# Mutating a minibinder against a Streptomyces CAP domain

The starting design is a 93-residue minibinder that lays its first helix across a CAP domain-containing protein from Streptomyces tubercidicus. All structures and outcomes here are computed, not measured.

Target: MNKACVEHGCAPLHRDPRLDKAARLHSQDMAAHSHYSHTSTNGKGPKERMEAQGYDDASGENVDAWPTTPQGAFDAWMHSSGHRAQILACRSKGTGIGVALGGKHRAYWTQDFGYK

Starting design: SQEELLARFFGYFLNFPRTKHFSNKKQVHQFLASLFALGMVDEAEKQLEKYKDKISEEDYKKYKEFARKIRENPPKFVPESVLEELLKFLEEQ

Predicted starting complex, target first:
């Protein structure tokens, strides 16, 4: 049962340029090194990456290296309870999106979330 | 770049599950344009028909033109030039 669209009425997330940059750089790191993880190749996690861009209210992150289309990435995230919970968390206010094309899986996706 | 534009439209699309309905015409356009930009042309046209009474006839025709362009160039990702056109169209709304 798809409860996401029926049960939730959260405000839209606001795009934050700091979160966009954090997500973009992480997707680029994953693509450049064919490295799929919440942890960048330099050992930094999502909170540290967002803080490096001046954003200190990190609330979550989703990553995907499969599939090679945006619809596939969305479907994978919505069929994962952990990823879906990040997208649907009403306490999150800000977001940033990164996409890097290339590497072993041909597309690497990051969505960062924050309370502000 | 193509990556930056795809990320922008993906962001518009990812807000859809959080809201129960669109509050204004701009949000309808953000949703529809995002579907085209992400290469989901069959679904985009399905949703276009569902929401066509919320947009102008001129805009409806522009979306049909986008559908044609995307189908004529069936790469895995929509070309940057088409993404730029979609963004410009969306900014005019």
């Amino acid at each position: 049962m798809n409860k996401a669209c029926v049960e939730h009425g959260c405000a839209p997330l606001h795009r934050d340029p700091r979160l966009d940059k954090a997500a973009r750089l992480h997707s680029q790191d994953m693509a450049a090194h064919s490295h799929y993880s919440h942890t960048s190749t330099n050992g930094k996690g999502p909170k540290e990456r967002m803080e490096a861009q001046g954003y200190d209210d990190a609330s979550g992150e989703n990553v995907d290296a499969w599939p090679t289309t945006p619809q596939g990435a969305f479907d994978a995230w919505m069929h994962s309870s952990g990823h879906r919970a990040q997208i649907l968390a009403c306490r999150s206010k800000g977001t940033g999106i990164g996409v890097a094309l290339g590497g072993k899986h041909r597309a690497y996706w990051t969505q960062d979330f924050g309370y502000k | 770049s193509q990556e930056e534009l795809l990320a922008r439209f993906f962001g518009y699309f990812l807000n859809f599950p959080r809201t129960k309905h669109f509050s204004n015409k701009k949000q309808v356009h953000q949703f529809l344009a995002s579907l085209f930009a992400l290469g989901m042309v069959d679904e985009a046209e399905k949703q276009l028909e569902k929401y066509k009474d919320k947009i102008s006839e001129e805009d409806y025709k522009k979306y049909k033109e986008f559908a044609r362009k995307i189908r004529e160039n069936p790469p895995k990702f929509v070309p940057e030039s088409v993404l730029e056109e979609l963004l410009k169209f969306l900014e005019e709304q």

On binder helix 1, F10 and L14 meet a hydrophobic surface around target W77, while R18 hydrogen-bonds to the backbone of target C10, A11, I87, A89 and S92. Binder L38 and F77 rest against target P70. Each design below mutates the parent sequence, the best so far.

## G11->W

Q: What happens when a helix 1 glycine becomes tryptophan?

A: The prediction is about level, so the parent sequence stays. W11 packs against target R15 and I97, which glycine only grazed, but binder L14 and N15 lose contacts, possibly offsetting that.

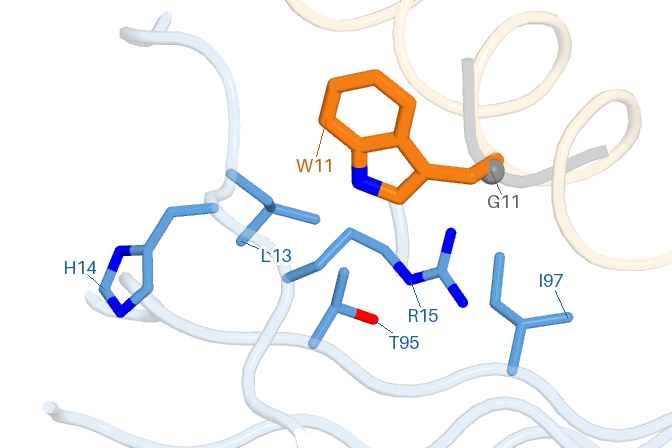
G11->W near target R15 and I97, with the old side chain gray, the new orange and target residues blue. Each close-up shows one of several predicted models, with close polar atoms joined by dashes; only those that persist from model to model count as bonds in the text.

## N15->F + R18->L + K20->G

Q: How does replacing these polar side chains play out?

A: The model has no preference, and the parent sequence stands. R18's backbone bonds disappear and the binder shifts, bringing F15 to target N2 and L18 to target Q86. The different pose may compensate.

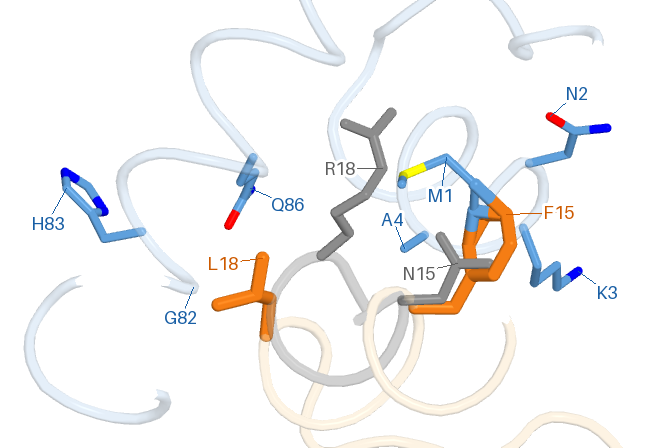
R18->L and N15->F near target N2 and Q86, with the old binder overlaid on the new pose.

## Q2->Y + G11->W + P17->L

Q: What if the tryptophan comes with other helix 1 mutations?

A: This is a predicted gain and becomes the parent sequence. In a shifted pose, Y2 meets target L101, W11 spreads over target L13, H14, R15, T95 and I97, and L17 touches target M78 and I87. Removing proline may also steady the helix, though no single mutation can take the credit.

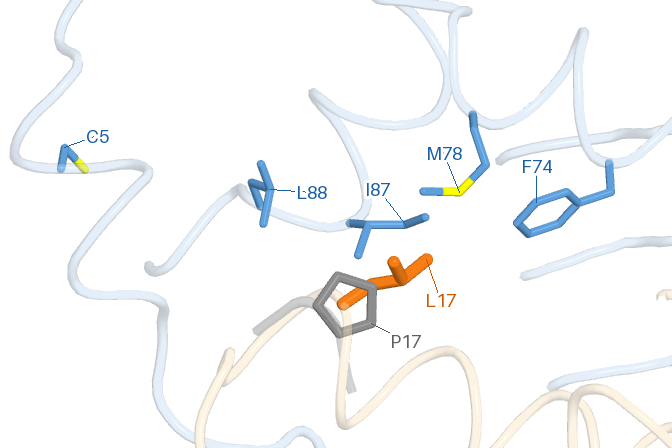
P17->L near target F74, M78 and I87.

## R18->T + L35->Y + F77->S

Q: What comes of shrinking two side chains and enlarging another?

A: The calculation returns a tie, and nothing is kept. T18 retains only the backbone hydrogen bond to target C10, and loop residue S77 lets go. New packing by Y35, on helix 2, against target F74 may balance this.

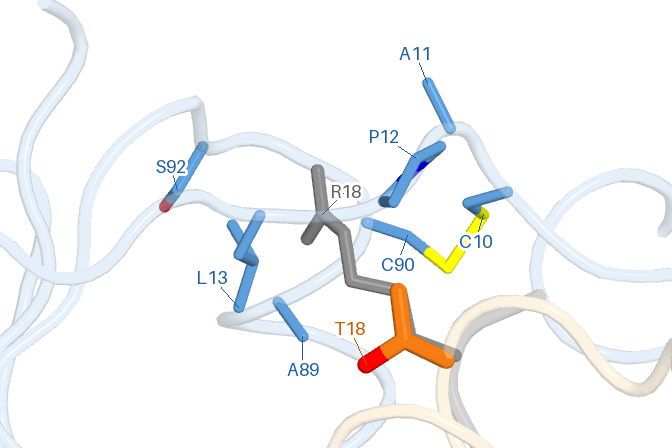
R18->T near target C10 and A89.

## Y2->L

Q: Does the ring at the start of helix 1 matter?

A: The predicted outcome is unchanged, and Y2 stays. Either side chain contacts target L101, suggesting that aliphatic bulk serves as well as a ring.

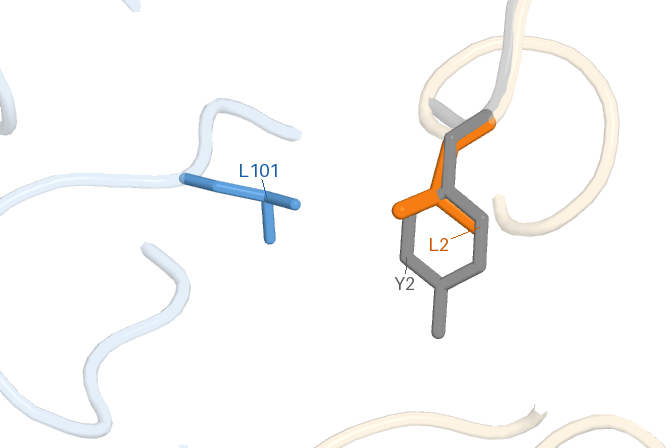
Y2->L beside target L101.

## W11->Q

Q: How does glutamine compare with tryptophan here?

A: It is disfavored by the calculation. Q11 still reaches target R15 and I97 but gives up packing on target L13, H14 and T95. In this parent sequence, the broad ring seems to cover surface that a slim polar side chain cannot.

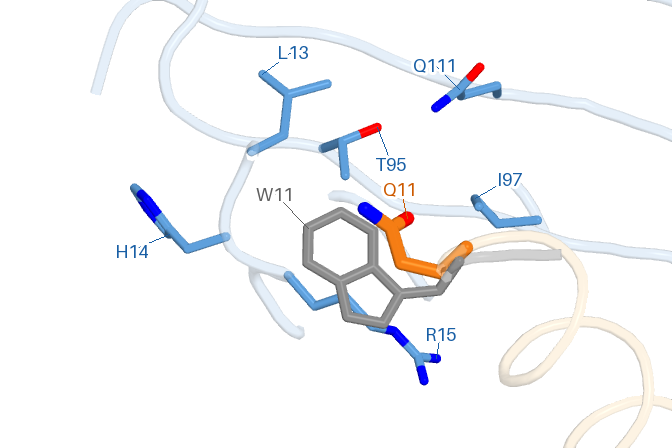
W11->Q near target L13, R15 and I97.

## W11->K + R18->T + K69->E

Q: What does rearranging charges do?

A: The predicted loss is large, and the model cannot place the binder reliably. Removing both the W11 ring and R18's hydrogen-bonding side chain is a plausible cause, since K69, on helix 4, has no stable target contact to lose.

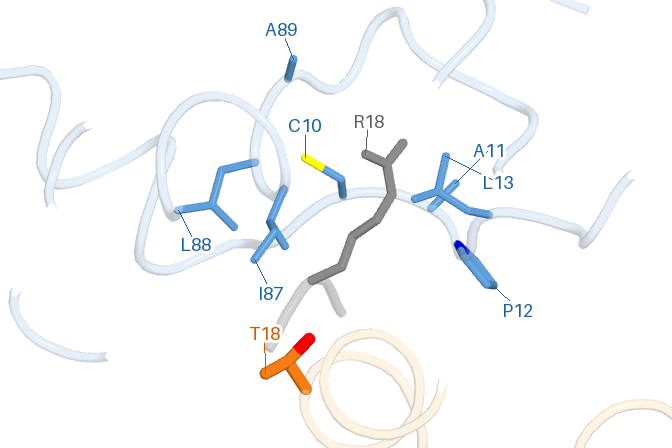
R18->T, overlaid on the earlier pose, near target C10, I87 and A89.

## E3->L + T19->M + L38->K

Q: And trading polar for nonpolar, and the reverse?

A: By the model, this design is far less likely to bind, with no dependable pose. L38, on helix 2, normally lies against target W66 and W109, where a charge may fit poorly. The changes beside target V99 and P12 could also contribute.

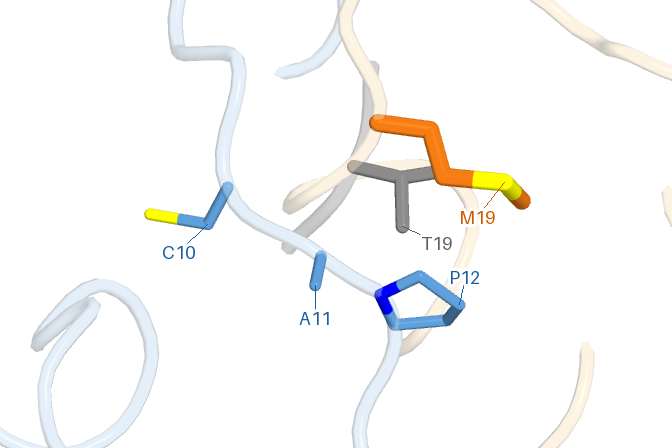
T19->M near target P12.

## M40->K

Q: How does lysine fare in this binder loop?

A: It brings a predicted loss, despite a new salt bridge to target D75. Methionine's contact with target W66 goes, as does binder E43's with target F74. Nonpolar packing appears to be worth more here than the charge pair.

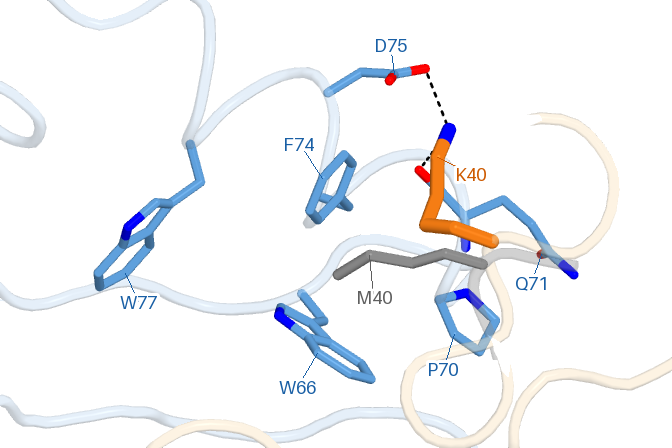
M40->K near target W66, F74 and D75.

## F16->A

Q: What follows from trimming this helix 1 phenylalanine?

A: The calculation favors it, and A16 joins the parent sequence. Neither residue holds a target contact, so the effect looks indirect: binder W11 and N15 both gain hydrogen bonds to the backbone of target L13.

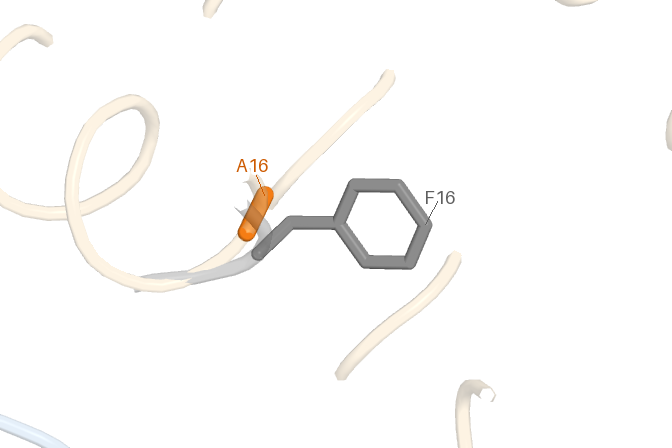
F16->A, with no target residue close enough to draw.

## K76->L

Q: What does leucine do at this loop position?

A: It makes no clear predicted difference and is not kept. L76 settles against target T68, T69 and H105, where lysine hardly reached the surface. Extra contact alone need not improve a design.

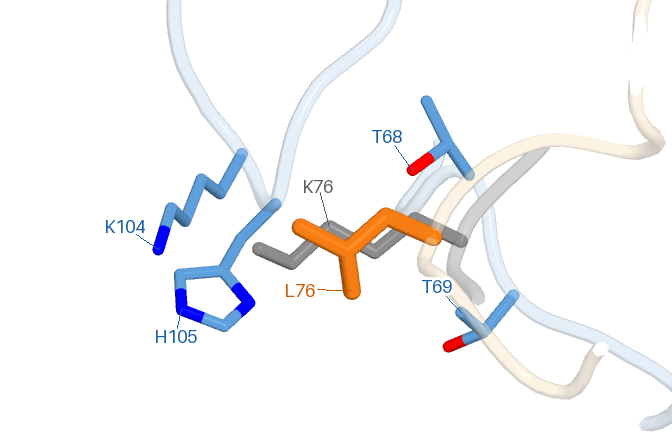
K76->L near target T68, T69 and H105.

## L14->Y + R18->Y

Q: How do tyrosines suit helix 1?

A: They are strongly disfavored by the calculation. Y18 lacks arginine's backbone bonds, and Y14 exchanges target I87 and F113 for target W77 and A85, perhaps being too bulky for leucine's place. Either mutation could be responsible.

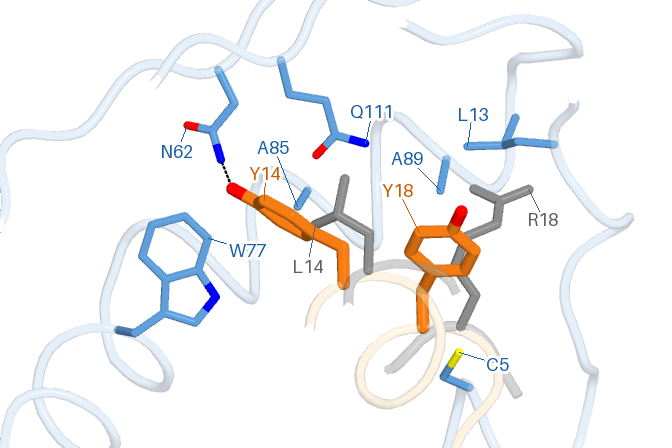
R18->Y and L14->Y near target W77, A89 and Q111.

## E3->R + L6->F + L17->A

Q: What about changing charge and size along helix 1?

A: A large predicted loss follows. The pose moves, R3 sits near the similarly charged target R24, F6 leaves target V99, and A17 falls short of target M78 and I87. Repulsion and lost packing may both count.

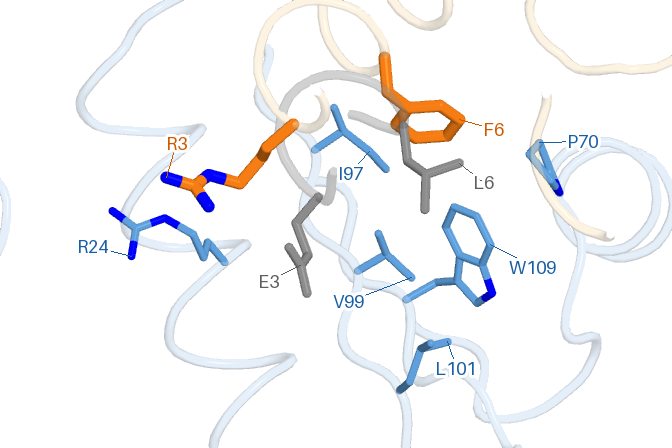
L6->F and E3->R near target R24, V99 and W109.

## K20->R

Q: Does it matter which positive residue follows helix 1?

A: The model rates them alike, so K20 remains. R20 leaves target E7 and H8 and only brushes target L88, suggesting that these loop contacts contribute little.

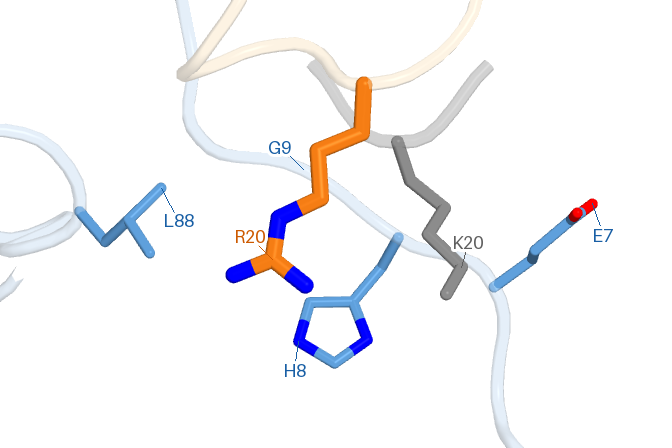
K20->R near target E7, H8 and L88.

## Q30->R + P75->E

Q: What happens when positions outside the interface gain charges?

A: The design is more likely to bind, by the model, and becomes the parent sequence. Loop residue E75 now touches target T69, while R30, on helix 2, makes no lasting contact. So small a change does not fully explain the result.

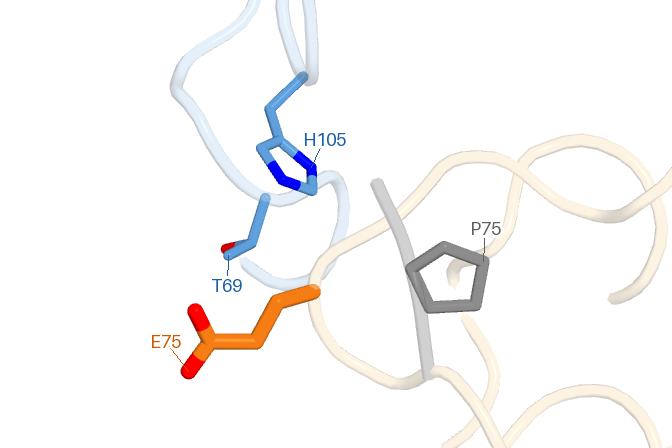
P75->E near target T69 and H105.

## F13->V + R18->K

Q: How do valine and lysine perform on helix 1?

A: Together they give a large predicted loss. V13 no longer reaches the rings of target F74 and W77, and K18 merely leans on target A89, without arginine's hydrogen bonds.

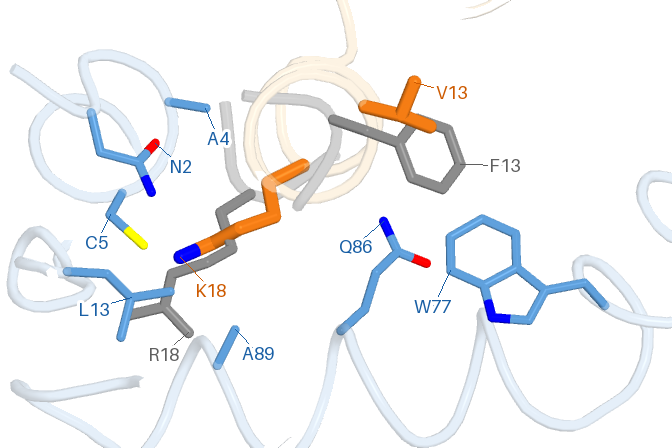
R18->K and F13->V near target W77 and A89.

## R18->K

Q: What does the lysine do alone?

A: It too is far less likely to bind, by the model. K18 keeps the charge and the bonds to target C10 and A89, but loses those to target A11, I87 and S92. Arginine's branched tip probably bridges backbone oxygens that lysine's single amine cannot span.

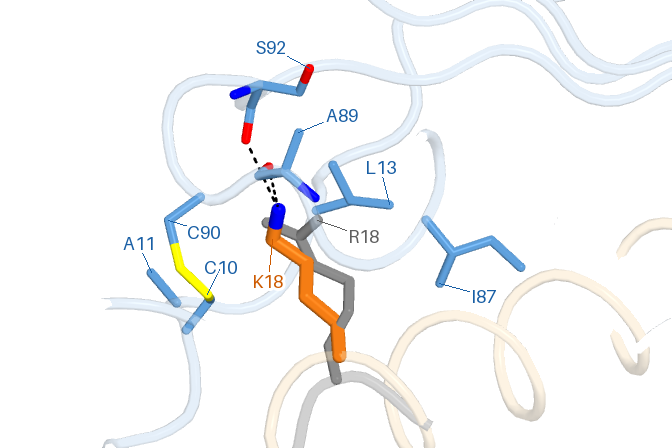
R18->K near target A11, I87, A89 and S92.

## L6->F + N15->S + G39->D

Q: What results from pairing helix 1 mutations with a loop aspartate?

A: The calculation strongly disfavors it and finds no trustworthy pose, leaving the cause uncertain. In the parent sequence, L6 fits against target V99 and W109, N15 bonds to target L13, and G39 skims target P70 and Q71. Any of these could be disturbed.

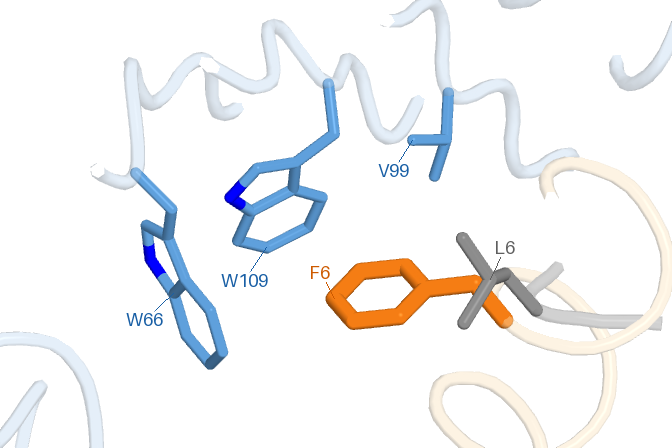
L6->F near target W66, V99 and W109.

## What this target wants

The best design carries Q2->Y + G11->W + F16->A + P17->L + Q30->R + P75->E. By the model, it is far more likely to bind than the start, and its interface is confidently predicted.

Final design: SYEELLARFFWYFLNALRTKHFSNKKQVHRFLASLFALGMVDEAEKQLEKYKDKISEEDYKKYKEFARKIRENPEKFVPESVLEELLKFLEEQ

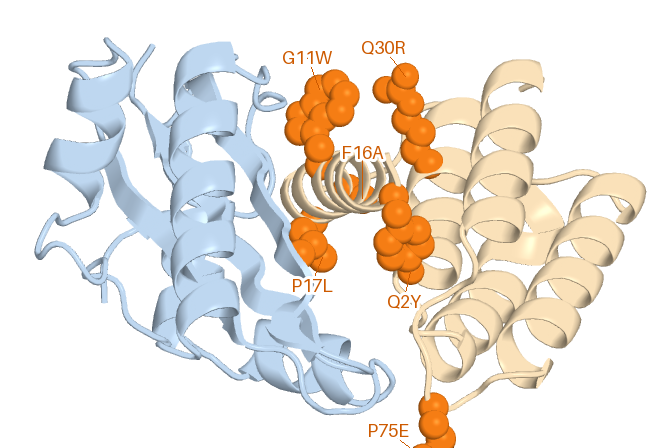
The final complex, with the target pale blue, the binder pale orange and mutated side chains as orange spheres.

The predictions favor a hydrophobic face on helix 1: L6 against target V99 and W109, aromatic F10 and F13 around target W77, a broad W11 over target R15 and I97, and L14 and L17 beside target I87. Nonpolar L38 and M40 support it on the target's aromatic rings.

In this pose they also favor arginine at binder position 18, bonded to the target's backbone. Designs without it break even at best, and only alongside other mutations. Binder positions 2, 20 and 76 tolerate the swaps tried, and position 16 does better with alanine than phenylalanine.

The predictions argue against lysine at 18 or 40 and a smaller polar residue at 11. Less certainly, since these come in combinations, they discourage positive charge at 3 or 38, extra bulk at 6 or 14, and trimming 13 or 17.